# Changing a nanobody against a phage replisome organizer

The target is a Lactococcus phage replisome organizer N-terminal domain-containing protein.

Target sequence: MVEISWIKLSVNIFDDEKMKLIDEMPENDAIFRIWVYLLSLAGKTNDSGLVYLSNHIPYTDEMISALCNRPVSTVRLALKTFRDFGLIEIYDNNMIGISNWEKHQNIDGMV

Starting nanobody, numbered sequentially along the chain: QVQLQESGGGLVQAGGSLRLSCAASGNINGGNAFGWYRQAPGKEREFVAAISKSGSHAYADSVKGRFTISRDNAKNTVYLQMNSLKPEDTAVYYCASFQFPYWGQGTQVTVSS

The two are predicted to dock like this:
Amino acid sequence: MVEISWIKLSVNIFDDEKMKLIDEMPENDAIFRIWVYLLSLAGKTNDSGLVYLSNHIPYTDEMISALCNRPVSTVRLALKTFRDFGLIEIYDNNMIGISNWEKHQNIDGMV
Amino acid sequence: QVQLQESGGGLVQAGGSLRLSCAASGNINGGNAFGWYRQAPGKEREFVAAISKSGSHAYADSVKGRFTISRDNAKNTVYLQMNSLKPEDTAVYYCASFQFPYWGQGTQVTVSS
């Protein structure tokens, strides 16, 4: 597995319709911070946008709560929002995947 | 406090259209995002669409291109225009506020084949 130290963030992220919706939600700043945290974890995993611990162990909302230093209720709101808006998928084994990861990192980034 | 009242549900044949309304009352000015969720019998409530005060929106993949969310800020009302309805759209539709833990009583939509 090749380690990467950087992920690509679109310069238009704050014009994105879904990000604008988040801006009008309660705890919007915390939700956005959790989003960036998930993107960082997906980058560290470097496996097509999947987010997991070693041995493919999925993160729980309690684990993300501890890692982000945010209440679990805030993490649950964030994950529900990301899933509802199609920003993440949550698979049957509770694995989190960033939707369209390859497009975001290979096409819309620094080419 | 915010109160939400859904209306516009009913029985319609497949391929038909309905327009749902969600009238919001109380202190909802500024910053409020609203959404539509639906729940079919025996299933979990699922996201349908959301809209911000400025008109930014999101749709579930299952309804993209068929449903349009809109709002009239002067009337504090959110609309869901549902076109090309399918039997799988049959559900109770709920309006929800994202800023407060409020959602309405729901309105039944039944799409017959």
């Amino acid at each position: 597995m090749v380690e990467i130290s950087w992920i690509k963030l679109s310069v238009n992220i704050f014009d994105d319709e879904k990000m604008k919706l988040i801006d009008e939600m309660p705890e919007n700043d915390a939700i956005f911070r959790i989003w960036v945290y998930l993107l960082s974890l997906a980058g560290k995993t470097n496996d097509s946008g999947l987010v997991y611990l070693s041995n493919h162990i999925p993160y729980t909302d309690e684990m993300i709560s501890a890692l982000c230093n945010r209440p679990v209720s805030t993490v649950r709101l964030a994950l529900k929002t990301f899933r509802d808006f199609g920003l993440i998928e949550i698979y049957d084994n509770n694995m989190i995947g960033i939707s369209n990861w390859e497009k975001h990192q290979n096409i819309d980034g620094m080419v | 406090q915010v109160q939400l009242q859904e209306s516009g549900g009913g029985l319609v044949q497949a391929g038909g259209s309905l327009r749902l309304s969600c009238a919001a009352s109380g202190n909802i000015n500024g910053g409020n995002a609203f959404g539509w969720y639906r729940q079919a019998p025996g299933k979990e409530r699922e996201f349908v669409a959301a809209i911000s005060k400025s008109g930014s929106h999101a749709y579930a993949d299952s309804v993209k291109g068929r449903f349009t969310i809109s709002r009239d800020n002067a009337k504090n009302t959110v609309y869901l225009q549902m076109n090309s309805l399918k039997p799988e759209d049959t559900a109770v539709y709920y309006c929800a506020s994202f800023q407060f833990p409020y959602w309405g009583q729901g309105t039944q939509v039944t799409v017959s084949s």

Every structure and outcome here is computed, not measured.

## Mutant 1

Q: Do Lys53Asp and Ser56Gly leave the target bound more firmly in the prediction?

A: No, less firmly. In the starting binder's CDR2, Lys53 makes a backbone hydrogen bond to target Glu24, and Ser56 rests against target Glu17 and Lys20. The mutant cannot be placed reliably. Aspartate may repel Glu24, or glycine may loosen the loop. The start remains the working design.

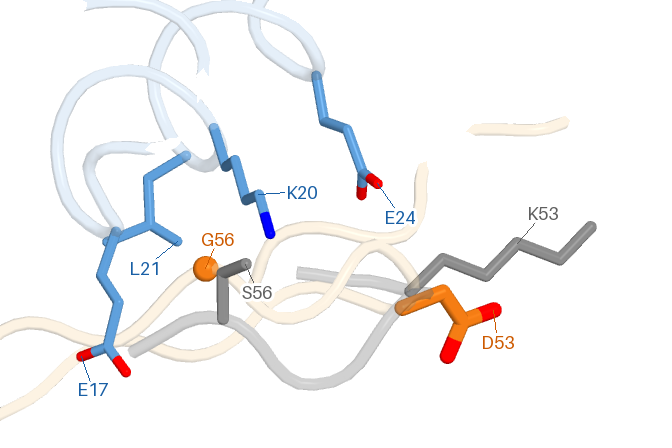
Lys53Asp and Ser56Gly near target Glu17, Lys20, Leu21 and Glu24, with old side chains gray, new ones orange and target residues blue. These views use one predicted model apiece and draw its polar contacts as dashes; the text follows the consensus of the predictions, so the two can differ.

## Mutant 2

Q: Is Ser52Thr an upgrade for predicted binding?

A: No, it is a steep downgrade. CDR2's Ser52 lies against target Leu21 and Glu24, and with threonine no dependable pose emerges. The contacts do not explain why one methyl group costs so much here. Serine stays.

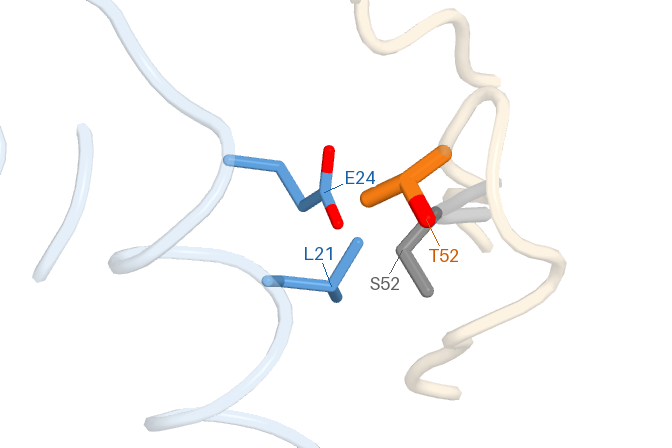
Ser52Thr beside target Leu21 and Glu24.

## Mutant 3

Q: What is the computed verdict on Ser54Asp with Pro101Leu?

A: Favorable: stronger predicted binding. In CDR2, Ser54 only grazes target Glu24, whereas aspartate forms a salt bridge with target Lys20. In CDR3, proline has no steady partner, whereas leucine meets target Pro26 and Leu77. Binder Ala33 also gains packing and a backbone hydrogen bond with Glu24, and binder Lys64 no longer sits near the like-charged target Lys18. Charge pairing and hydrophobic burial could both contribute. This becomes the working design.

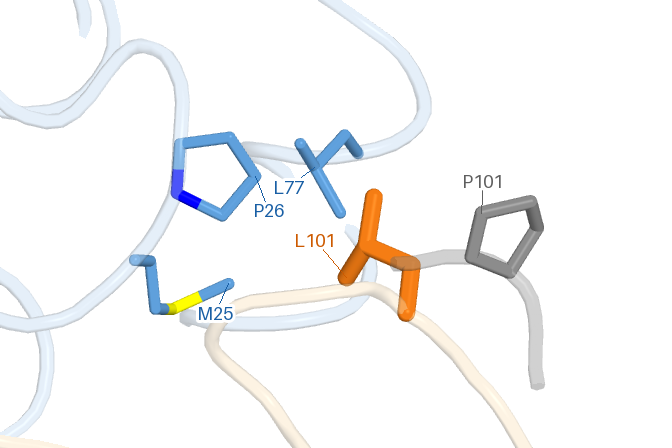
Pro101Leu with target Met25, Pro26 and Leu77.

## Mutant 4

Q: Does predicted binding get worse or better with Ala58Leu?

A: Better, most likely. Alanine at this CDR2 position touches only target Phe85, while leucine also reaches target Lys18 and Leu21, probably filling out a hydrophobic patch. Binder Glu44 gains a salt bridge with target Arg83, though binder Tyr37 loses its hydrogen bond to target Lys80 and Ser56 loses its packing. Leu58 joins the working design.

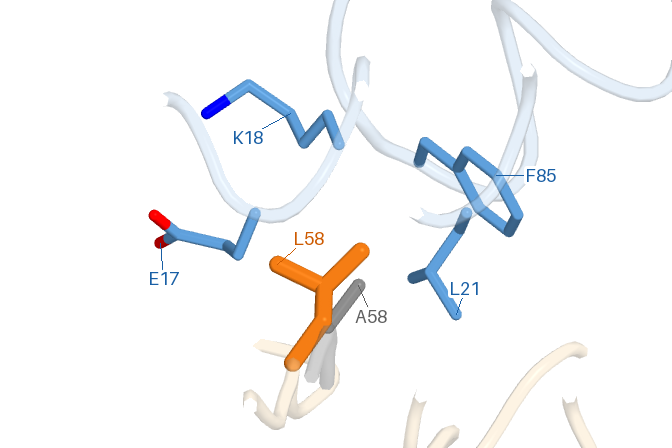
Ala58Leu among target Glu17, Lys18, Leu21 and Phe85.

## Mutant 5

Q: Do Lys53Ser, Ser56Asp and Gln99Arg reduce the binder's modelled hold?

A: Yes, the hold is greatly reduced. In the working design's CDR2, Lys53 engages target Glu24 and Ser56 hydrogen-bonds to target Lys20. CDR3's Gln99 brushes target Glu24 and Pro26. The mutant has no trustworthy pose to show which change is responsible, and none is kept.

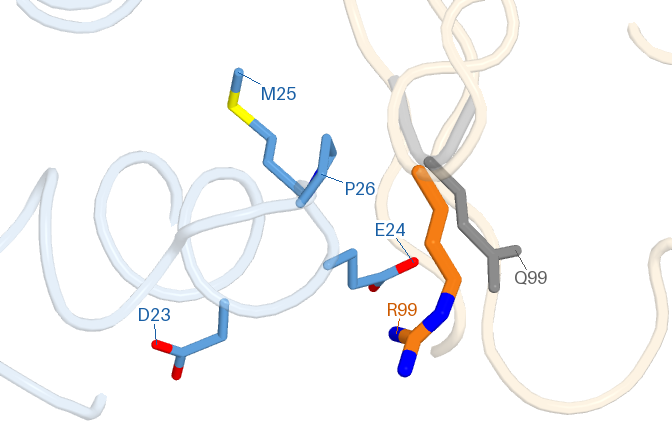
Gln99Arg near target Asp23, Glu24, Met25 and Pro26, with the mutant laid onto the earlier design's pose.

## Mutant 6

Q: Do Ala33Ile, Ser52Gln and Leu58Ile enhance predicted binding?

A: No, they reduce it sharply. CDR1's Ala33 sits against target Glu24, bonding through its backbone. In CDR2, Ser52 skims target Leu21 and Glu24, and Leu58 covers target Lys18, Leu21 and Phe85. No convincing complex forms with the replacements. Extra bulk near Glu24 is one possible cause, and all three are dropped.

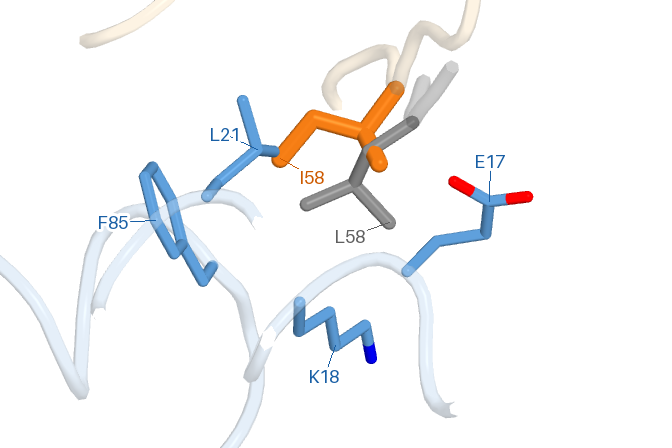
Leu58Ile with target Glu17, Lys18, Leu21 and Phe85.

## Mutant 7

Q: Do Ser52Thr and His57Gly leave the target more firmly bound in the model?

A: No, about as firmly. In CDR2, Thr52 packs against target Lys20 and Leu21, where serine made only glancing contacts. Gly57 grazes target Glu17, just as histidine does. Threonine's earlier penalty thus seems to depend on the surrounding sequence. The working design stands.

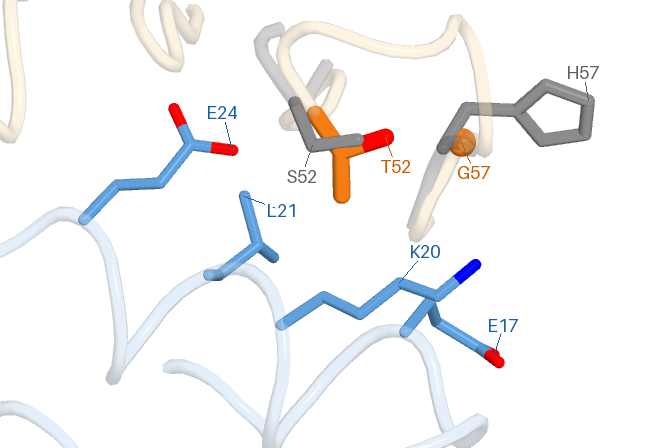
Ser52Thr and His57Gly near target Glu17, Lys20, Leu21 and Glu24.

## Mutant 8

Q: Are Asp54Tyr, Phe98Val and Leu101Trp an upgrade for predicted binding?

A: No, they are a major downgrade. Three interactions are disturbed together: CDR2's Asp54 with target Lys20, CDR3's Phe98 with target Phe85, and CDR3's Leu101 with target Pro26 and Leu77. The resulting pose is uncertain, so lost charge and altered packing cannot be told apart. None carries forward.

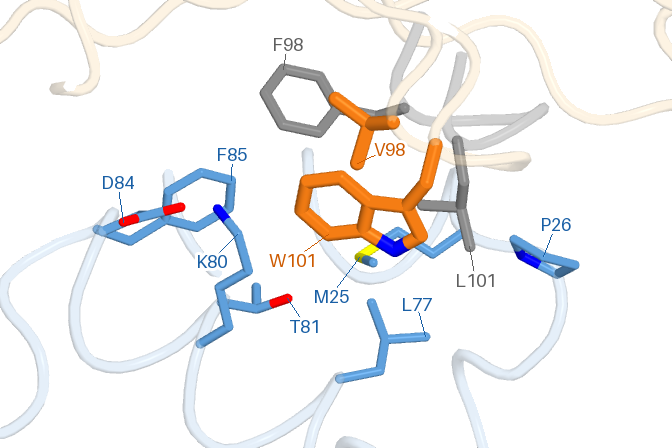
Leu101Trp and Phe98Val near target Met25, Pro26, Leu77 and Phe85.

## Mutant 9

Q: What is the computed verdict on Asn32Asp, Ser52Asn and Phe98His?

A: Unfavorable: much weaker predicted binding. CDR1's Asn32 lightly touches target Glu24, and aspartate puts a like charge beside it. CDR3's His98 leaves target Phe85 for Glu24. CDR2's Asn52 gains a hydrogen bond to target Glu17's backbone, but binder Ala33 and Tyr37 lose theirs to target Glu24 and Asp84. Repulsion and lost hydrophobic contact plausibly outweigh the gain, and the mutant is set aside.

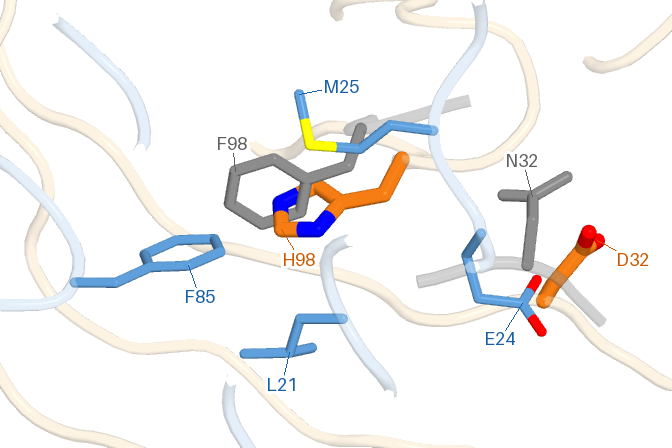
Phe98His and Asn32Asp near target Leu21, Glu24, Met25 and Phe85.

## Mutant 10

Q: Does predicted binding get worse or better with Ser52Thr, Lys53Ser and Gln99Arg?

A: Better, most likely. In CDR2, Thr52 again settles against target Lys20 and Leu21. Ser53 keeps the backbone hydrogen bond to target Glu24 and adds another through its hydroxyl. CDR3's Arg99, like glutamine, stays peripheral. The new bond may help, though no change is isolated. Ser53 and Arg99 also appear in mutant 5, which casts suspicion on that mutant's Asp56 without proving it harmful. All three changes enter the working design.

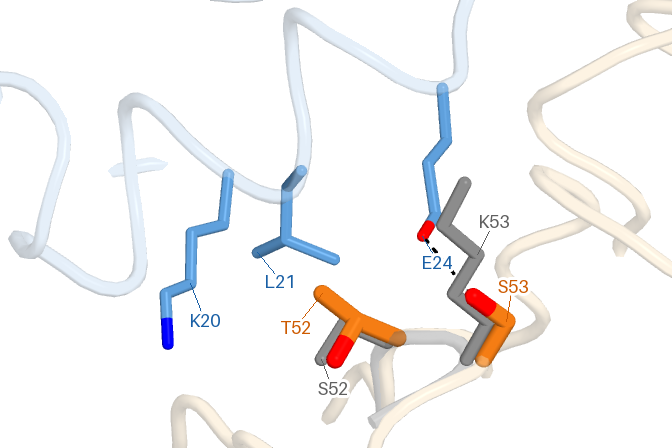
Ser52Thr and Lys53Ser with target Lys20, Leu21 and Glu24.

## Mutant 11

Q: Does Gly31Ser reduce the binder's modelled hold?

A: No, the hold is essentially unaffected. CDR1's glycine hardly reaches target Glu24, and serine makes fuller contact. A small added touch without a hydrogen bond apparently offers little. Glycine stays.

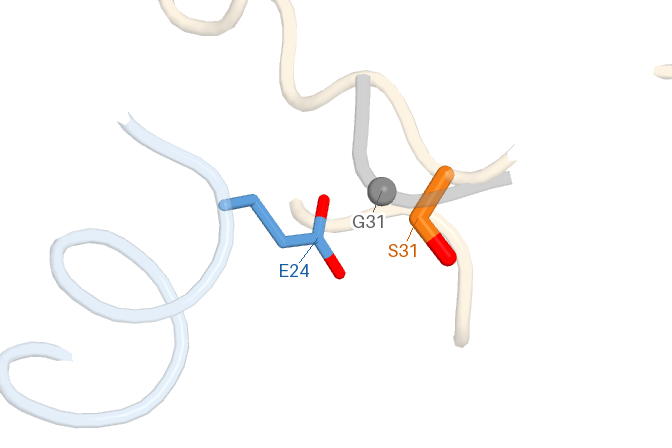
Gly31Ser beside target Glu24.

## Mutant 12

Q: Do Leu58Ile and Leu101Asp enhance predicted binding?

A: No, they reduce it. The binder adopts a different pose. CDR2's Ile58 keeps target Leu21 and Phe85 but trades Glu17 and Lys18 for Glu24 and Met25. CDR3's Asp101 finds no lasting partner, probably because a carboxylate suits target Pro26 and Leu77 poorly. Either change could drive the shift, and both leucines stay.

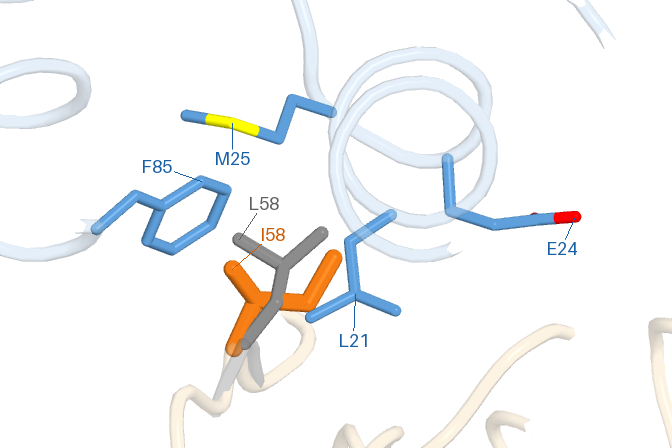
Leu58Ile near target Leu21, Glu24, Met25 and Phe85, with the old binder laid onto the new pose.

## Mutant 13

Q: Do Gly31Tyr and Thr52Asn leave the target more firmly bound in the prediction?

A: No, less firmly. CDR1's Tyr31 presses against target Glu24, which glycine only skims. CDR2's Asn52 keeps target Leu21 but swaps Lys20 for Glu24, and binder Leu58 loses target Glu17. Crowding around Glu24 may nudge CDR2 out of place. Neither change is kept.

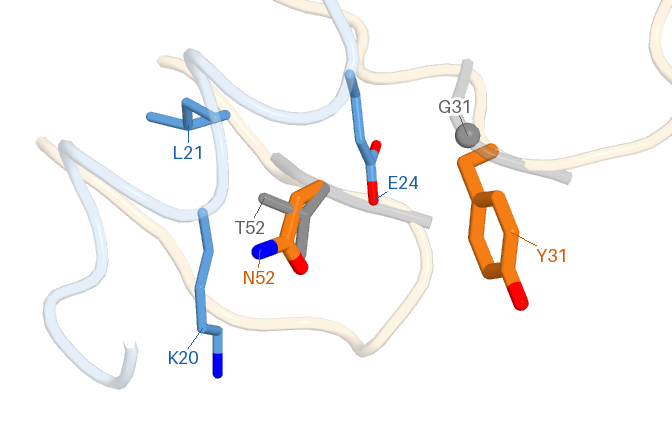
Thr52Asn and Gly31Tyr near target Lys20, Leu21 and Glu24.

## Mutant 14

Q: Is Leu101Phe an upgrade for predicted binding?

A: No, it is a downgrade. The CDR3 ring retains leucine's contacts with target Pro26 and Leu77 and adds Met25, so lost contacts do not explain it. Perhaps this patch fits a flexible aliphatic chain better than a rigid ring. Leucine stays.

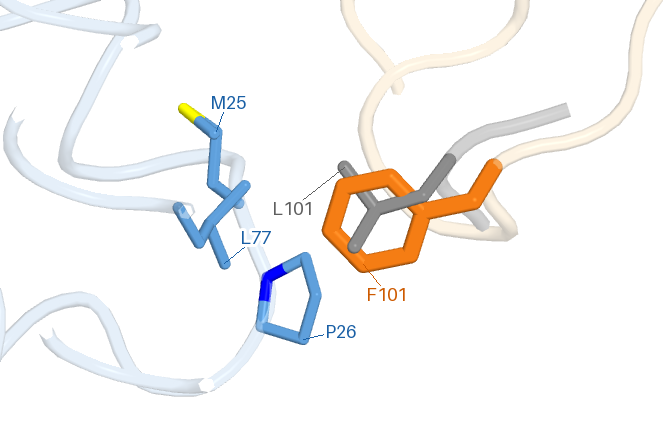
Leu101Phe against target Met25, Pro26 and Leu77.

## Mutant 15

Q: What is the computed verdict on Ala33Arg with Arg99Trp?

A: Unfavorable: far weaker predicted binding, with no reliable pose. CDR1's Ala33 nestles against target Glu24, while CDR3's Arg99 brushes target Glu24, Met25 and Pro26. Arginine at 33 would complement the glutamate's charge but may lack room. That fits mutant 6, though neither mutant tests this position alone. Both changes are dropped.

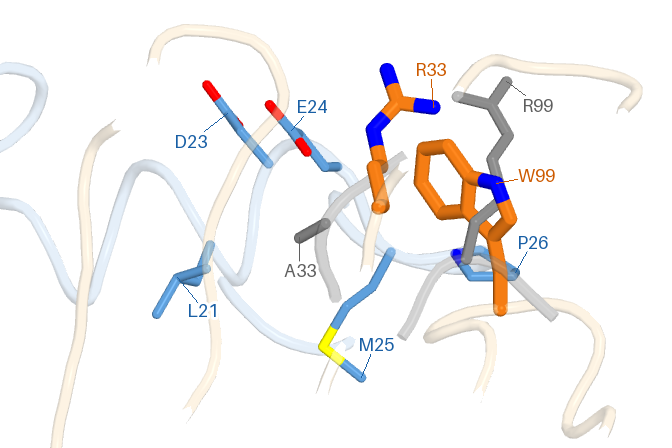
Ala33Arg and Arg99Trp near target Leu21, Asp23, Glu24, Met25 and Pro26.

## Mutant 16

Q: Does predicted binding get worse or better with Asn32Lys, Ser56Thr and Phe98Trp?

A: Much worse, most likely. CDR1's Lys32 lies closer against target Glu24 than asparagine does, yet forms no salt bridge. CDR2's Thr56 replaces serine's hydrogen bond to target Lys20 with packing on Glu17 and Lys20. CDR3's Trp98 keeps target Met25 but loses Phe85. Either loss could matter, and the working design stands.

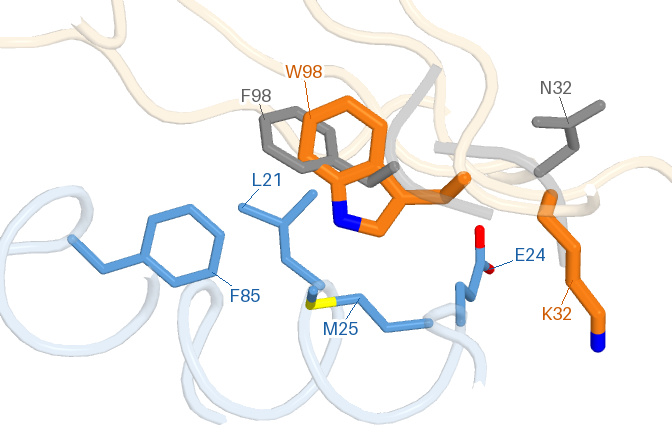
Phe98Trp and Asn32Lys near target Leu21, Glu24, Met25 and Phe85.

## Mutant 17

Q: Does Phe98Leu reduce the binder's modelled hold?

A: No, the hold is about the same. CDR3's phenylalanine packs against target Met25 and Phe85, while leucine only brushes these and their neighbors. Binder Tyr37 also loses its hydrogen bond and packing with target Asp84. The contacts do not explain this tolerance, but it suggests that neither the ring nor that bond is indispensable. Phenylalanine stays.

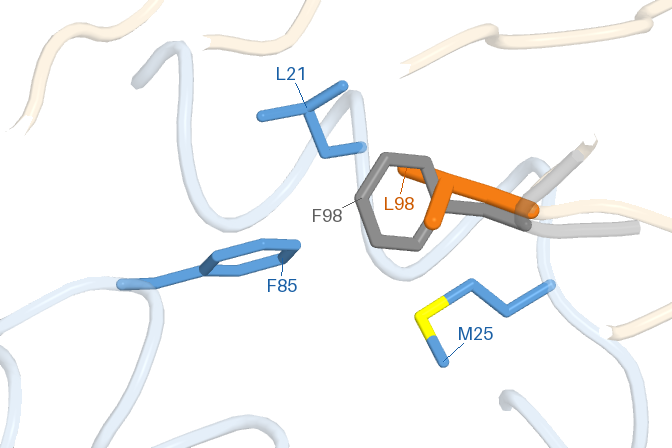
Phe98Leu near target Leu21, Met25 and Phe85.

## What this target wants

The best design overall is mutant 10, carrying Ser52Thr, Lys53Ser, Ser54Asp, Ala58Leu, Gln99Arg and Pro101Leu. Its modelled interface is confident, and its predicted binding is far better than the start's.

Final sequence: QVQLQESGGGLVQAGGSLRLSCAASGNINGGNAFGWYRQAPGKEREFVAAITSDGSHLYADSVKGRFTISRDNAKNTVYLQMNSLKPEDTAVYYCASFRFLYWGQGTQVTVSS

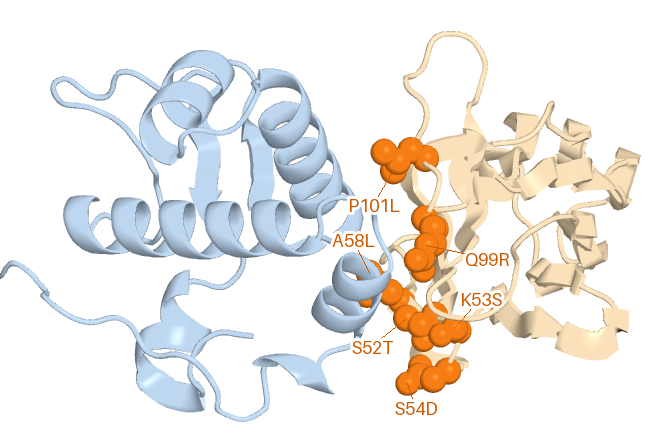
The final complex, with the target pale blue, the binder pale orange and side chains that differ from the start as orange spheres.

The predictions favor hydrophobic side chains over the target's Leu21, Met25, Pro26, Leu77 and Phe85. Binder Leu58, the only gain shown by a single change, covers Leu21 and Phe85, alongside Ala50 and framework Phe47. Leu101 meets Pro26 and Leu77, and position 98 accepts phenylalanine or leucine.

For the target's charged residues, they favor compact partners: binder Asp54 and Ser56 for Lys20, and Ser53 and the Ala33 backbone for Glu24. Framework Tyr37 bonds to target Asp84. Thr52 fits against Lys20 and Leu21, but only in a suitable surrounding sequence.

They disfavor phenylalanine at binder position 101. Less certainly, since these changes come in combinations, they argue against bulk at 31, 33 and 52, acids near target Glu24 or at 101, histidine or tryptophan at 98, and replacing Ser56 or Leu58.